# A helical minibinder on the sheet of a Trp-rich protein

The surface covered by this binder is a stretch of β-sheet and its adjoining loops on a bacterial TIGR02450 family Trp-rich protein. Aromatic and aliphatic side chains make up much of it, with polar and charged groups scattered among them. The binder is a helical miniprotein of 90 residues.

Target sequence: MNTFSTDTLLFSKWTKESRHELTERFYLVVACQRDAQGQLQQVVMQDINTLLEQEMDWHELEDPAHWHMGWN

Starting binder sequence: QKEEIRKKLFEIIDEADREAQANPGSDALPKAAKKLEVFEPKILVEAAREVWRELSEAGASRDVLAIAAYLLHEAKRLLKEAEEAAASGQ

In silico complex, binder last:
Amino acid sequence: MNTFSTDTLLFSKWTKESRHELTERFYLVVACQRDAQGQLQQVVMQDINTLLEQEMDWHELEDPAHWHMGWN
Amino acid sequence: QKEEIRKKLFEIIDEADREAQANPGSDALPKAAKKLEVFEPKILVEAAREVWRELSEAGASRDVLAIAAYLLHEAKRLLKEAEEAAASGQ
């Protein structure tokens, strides 16, 4: 399980493992969406090579089968 | 003027890249995005997309491409805000 602080997610760098492609895709967290109590709910991930953005539950980043921290 | 905005965007990206390299935990991205507020939003979005594309085709580093991509993200947000303000200010 990936370990990170939700306070440091904004502008963090992520690599997505793709089951459908052989290439790694590189993302930047461009926004963090919080509820009325300030609890993180969703993040906006921008693919830096396609410009496509996706909103996703922040907990999905905990799964090392699909995500790892950094662009290395 | 789109050409002027394109020149300014290349300068902003280069400055942000240098600042981020010197201080990796820095606020370089928010500082770069703030400089976009002086431009006409619709033209800014067009210019930012072109700048990202030119840098991508030139083989720019992932760090540079990420800055360009983020500025396009912010340009779109500024355009949306401007469109919403116009709708509510009728």

At the outset, helix 4 of the binder supplies most of the interface, running from target F26 and W71, past I48 and Q46, to V30 and E53. Helix 2 covers target F11, and helix 3 meets the target loop from I48 to L51.

All structures here are models, and the effects on binding are estimates that no experiment has tested. Each variant is made from, and compared with, the best design so far, which is called the reference.

## The middle of helix 4, over the sheet

A69->M is predicted to be very harmful. In the reference, binder A69 lies close enough to the sheet for its backbone to hydrogen-bond to target Q46. With methionine there, the binder cannot be placed reliably, probably because the long side chain has no room beneath the helix.

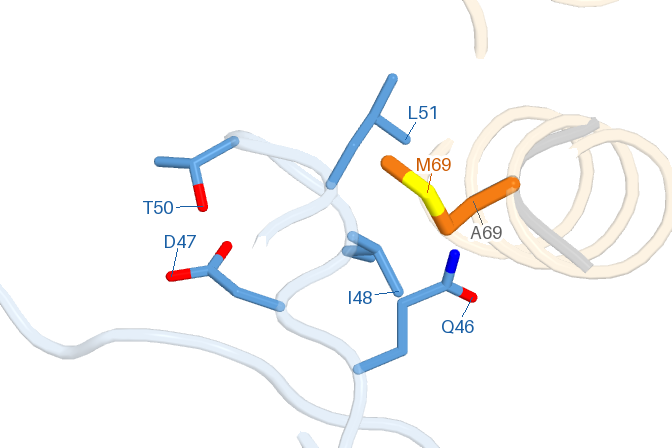
A69->M laid onto the reference pose, with the old side chain in gray, the new one in orange, and target Q46, D47, I48, T50 and L51 in blue. Here and below, any dashes link polar atoms that lie close in one sampled model; the text follows the consensus of the predictions, so the two can differ.

Combining L29->F with Y70->I gives a large predicted loss. Binder L29 and Y70 both rest against target F11, and the tyrosine also reaches target V30. The variant has no well-defined binding mode. Extra bulk at 29 or the missing ring at 70 could each disturb the fit around F11.

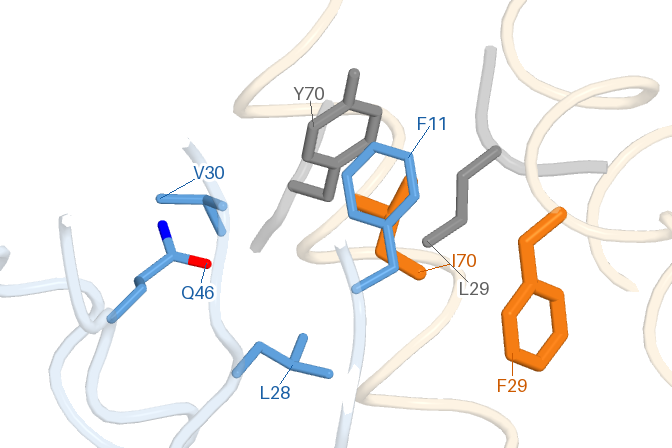
L29->F and Y70->I beside target F11, L28, V30 and Q46.

With Y70->R alone, predicted binding is sharply reduced. The model no longer settles on an arrangement for the complex. A flexible, charged side chain is presumably a poor substitute for a ring lying across hydrophobic target F11 and V30.

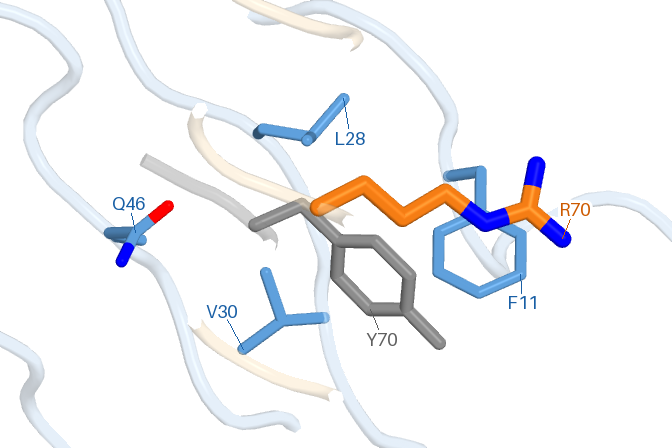
Y70->R with target F11, L28, V30 and Q46.

The A69->N variant underperforms badly in silico. Asparagine could in principle pair with the amide of target Q46, but no trustworthy pose emerges. Since a polar replacement fares as poorly as a hydrophobic one, size is the likelier problem.

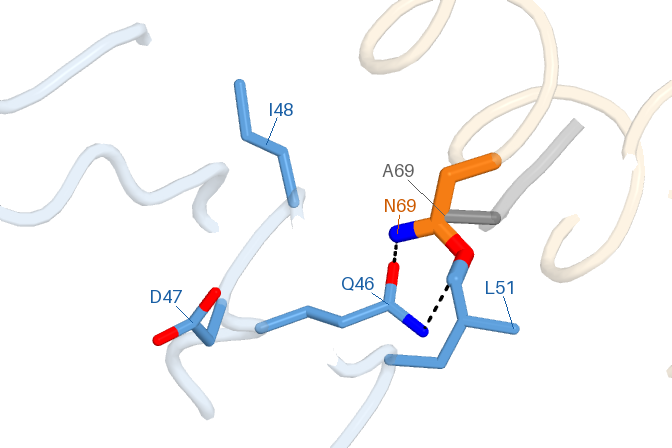
A69->N near target Q46, D47, I48 and L51.

A66->Y and L72->Q together are predicted to be strongly harmful. Binder A66 tucks against target I48 and W71, while binder L72 lies on target L51. Tyrosine may overfill the first site and glutamine may weaken the second, but the variant's placement is too uncertain to tell.

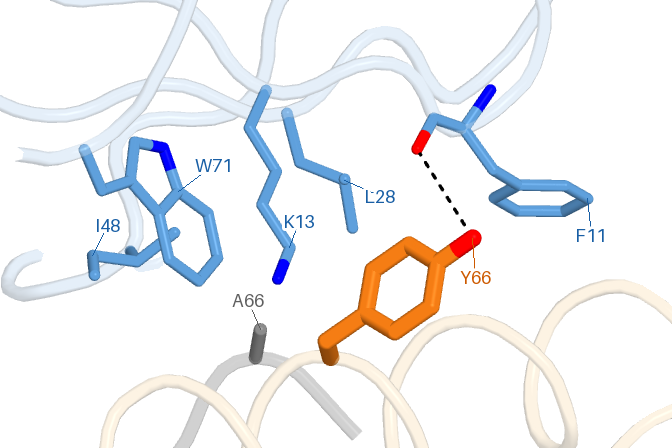
A66->Y among target F11, K13, L28, I48 and W71.

## The patch formed by target F26, I48 and W71

Pairing A20->N with R62->H leaves predicted binding essentially unchanged, and the reference stays. Binder position 20, on helix 1, makes no lasting contact with the target in either form. Histidine at 62 keeps the arginine's packing against target F26, I48 and W71 but lacks its hydrogen bond to the W71 backbone, which suggests that this bond is dispensable.

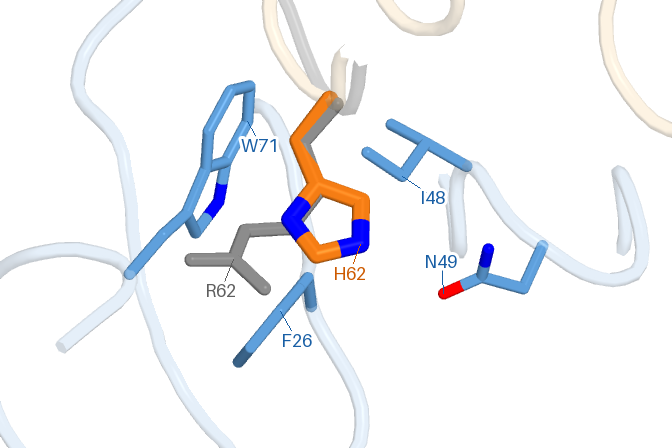
R62->H with target F26, I48, N49 and W71.

R62->M with Y70->S brings a heavy predicted loss. There is no dependable model of this complex from which to read new contacts. Serine is too small to cover target F11 and V30 as tyrosine does, which would fit the earlier results at binder position 70, although the methionine may contribute too.

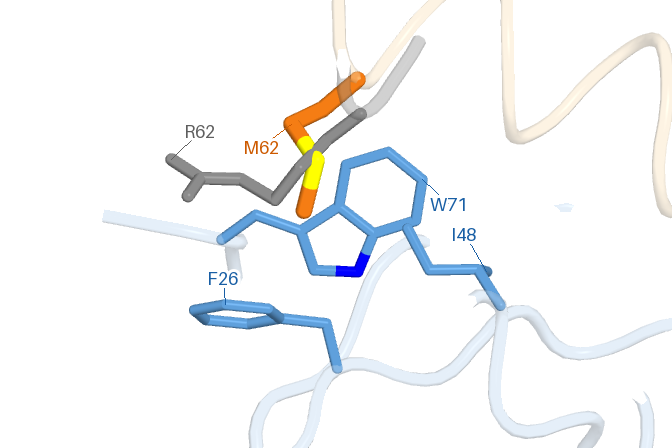
R62->M beside target F26, I48 and W71.

R62->N is predicted to be helpful, and this variant becomes the reference. Asparagine meets the same target residues as arginine, F26, I48 and W71, without the hydrogen bond to the backbone. Histidine does that too, so the contacts do not explain the gain.

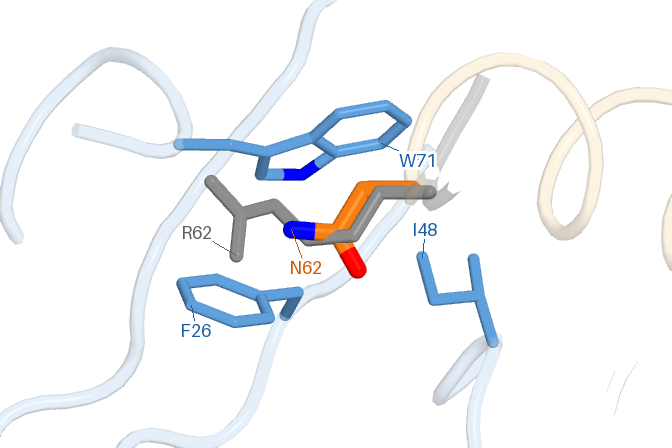
R62->N with target F26, I48 and W71.

A variant carrying N62->K and A66->G outperforms the new reference in silico, and both mutations are carried forward. Lysine keeps the packing on target F26, I48 and W71, plausibly through its methylene groups. Where alanine sits against target I48 and W71, glycine only grazes them and L28. Meanwhile, binder A69 picks up target I48, and binder Y70 picks up target L28. Removing a methyl group may let helix 4 settle closer to the sheet, but neither mutation is tested alone.

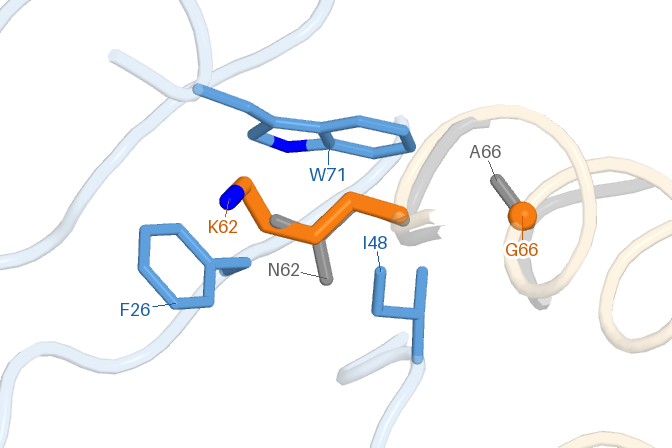
N62->K and A66->G next to target F26, I48 and W71.

## The target's I48 to L51 loop and the rim

W52->R produces a large predicted loss. Binder W52, on helix 3, hydrogen-bonds to the backbone of target I48 and lies against N49 and L51. With arginine, the binder's position becomes uncertain. Arginine can also donate hydrogen bonds, so the loop probably needs the broad, rigid indole, which offers a donor and a packing surface together.

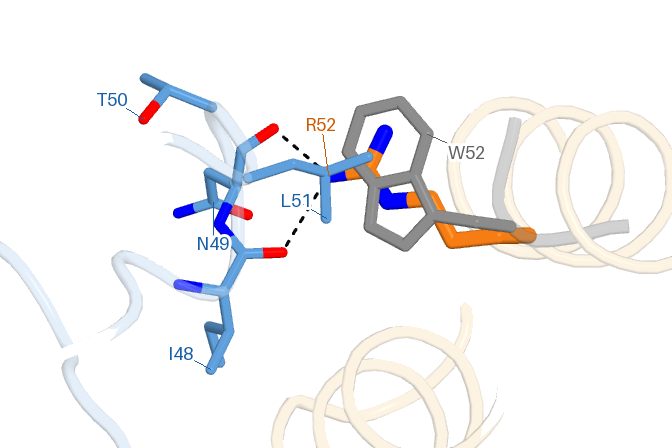
W52->R at target I48, N49, T50 and L51.

With L72->H, predicted binding is greatly improved, and the histidine joins the reference. Like leucine, it rests on target L51. The new contacts appear elsewhere: binder W52 now also meets target T50, and binder K76 forms a salt bridge with target E53. A flat, more polar ring may suit this edge of the interface and let its neighbors adjust, though the contacts alone do not account for so large an effect.

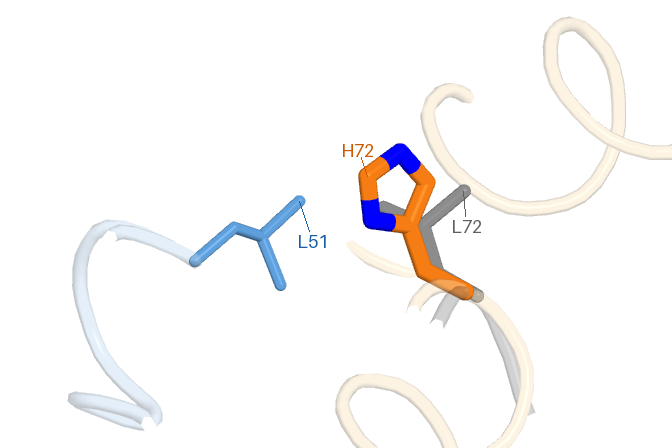
L72->H beside target L51.

R49->I is predicted to be harmless but no real help, so it is not kept. Binder R49 only brushes target L51, and isoleucine makes no persistent contact. Binder L29 gains a contact with target L28, to no evident benefit. Position 49 appears to be peripheral.

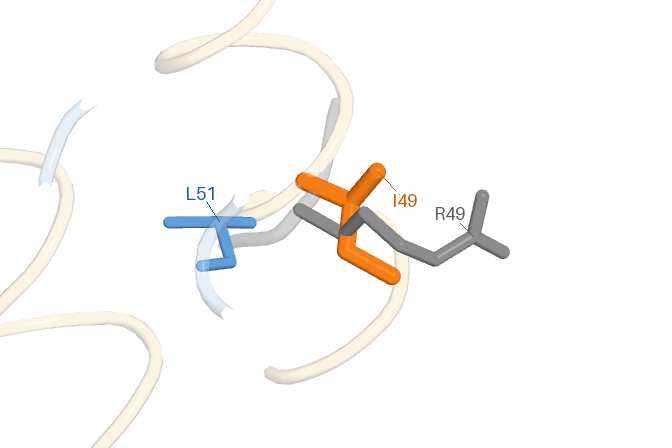
Binder mutation R49->I near target L51.

S88->A is neutral in silico, and the reference keeps its serine. This position lies at the far end of helix 4, where neither side chain engages the target.

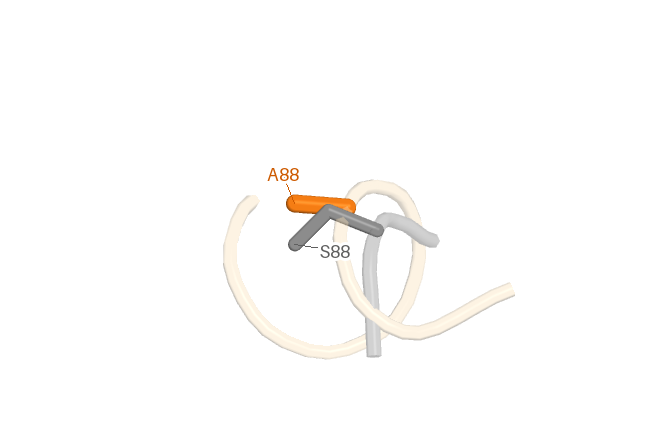
S88->A, with no target residue close enough to be drawn.

After K76->N, predicted binding is about the same, and the lysine is retained. Asparagine gives up the salt bridge to target E53 and forms nothing lasting in its place. The bridge therefore seems to add little, as is common for charge pairs exposed to water, and it is unlikely to be the main source of the gain from L72->H.

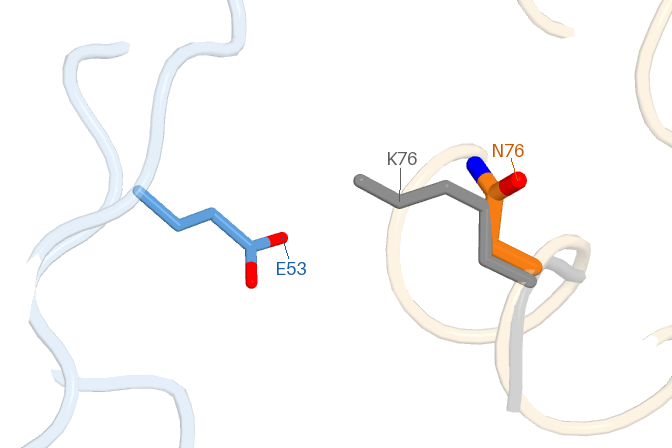
K76->N with target E53.

## The face of helix 4 around Y70

Together, A69->Y and Y70->M reduce predicted binding severely. In the reference, both binder residues hydrogen-bond to target Q46 through their backbones, with A69 against target I48 and Y70 spread over F11, L28 and V30. The variant finds no convincing seat on the target. Crowding at 69 and loss of the ring at 70 would both match earlier variants, but their shares cannot be separated.

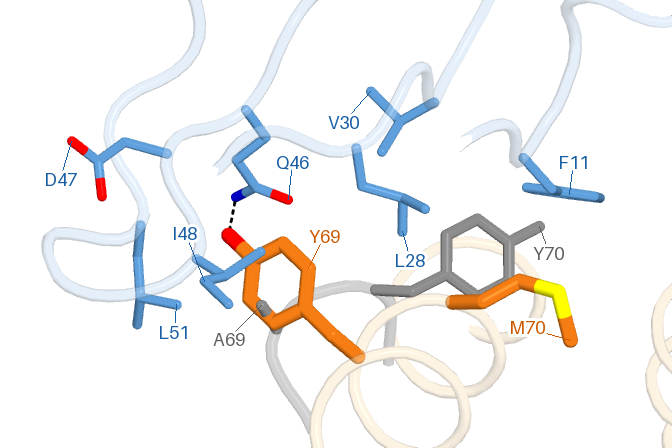
A69->Y and Y70->M among target F11, L28, V30, Q46, I48 and L51.

The pair K62->M and Y70->F underperforms in silico, a clear loss though milder than the last, and is not kept. Methionine still lies on target F26, I48 and W71. Phenylalanine still covers target F11, L28 and V30 and keeps the backbone hydrogen bond to Q46. The contacts thus offer no explanation, and the cause could be the missing lysine charge, the missing tyrosine hydroxyl, or both.

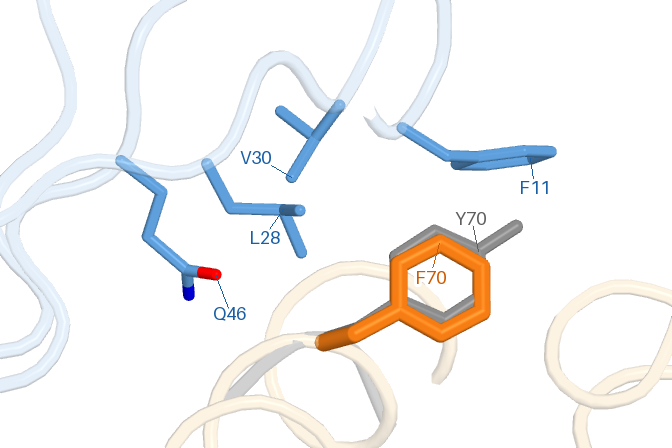
Y70->F with target F11, L28, V30 and Q46.

## The whole interface

The best design overall is the reference established by L72->H. It differs from the start by R62->K, A66->G and L72->H. Its predicted binding is far better than that of the start, and its interface is modeled with confidence.

Final binder sequence: QKEEIRKKLFEIIDEADREAQANPGSDALPKAAKKLEVFEPKILVEAAREVWRELSEAGASKDVLGIAAYLHHEAKRLLKEAEEAAASGQ

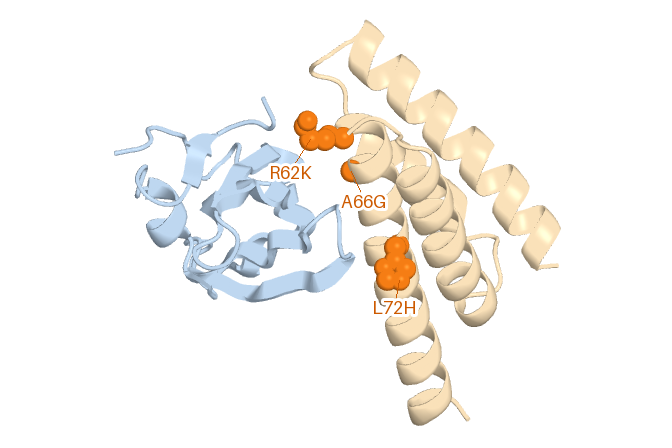
The final complex, with the target in pale blue, the binder in pale orange, and the side chains that differ from the start as orange spheres.

The predictions favor a helix that lies close to the sheet, with small residues underneath and aromatic ones alongside. On the binder, that means alanine at 69, by target Q46 and I48, and a very small residue at 66, where glycine does best in partnership with K62. Tyrosine at 70 covers target F11, L28 and V30, and tryptophan at 52 holds the target's I48 to L51 loop.

Toward the ends of the interface, the predictions favor polar side chains that can still pack. Binder position 62 accepts several against target F26, I48 and W71, and histidine at 72 is much preferred to leucine against target L51. Binder L29 and P30 on target F11, binder D63 paired with target K13, and binder H73 on target V30 and E53 are present in both the starting and final designs, though none is varied alone. Binder positions 49, 76 and 88 tolerate the substitutions tried.

What the predictions argue against is added bulk at 69, and probably at 66, and any exchange of the aromatic rings at 52 and 70 for the flexible or smaller side chains tried here.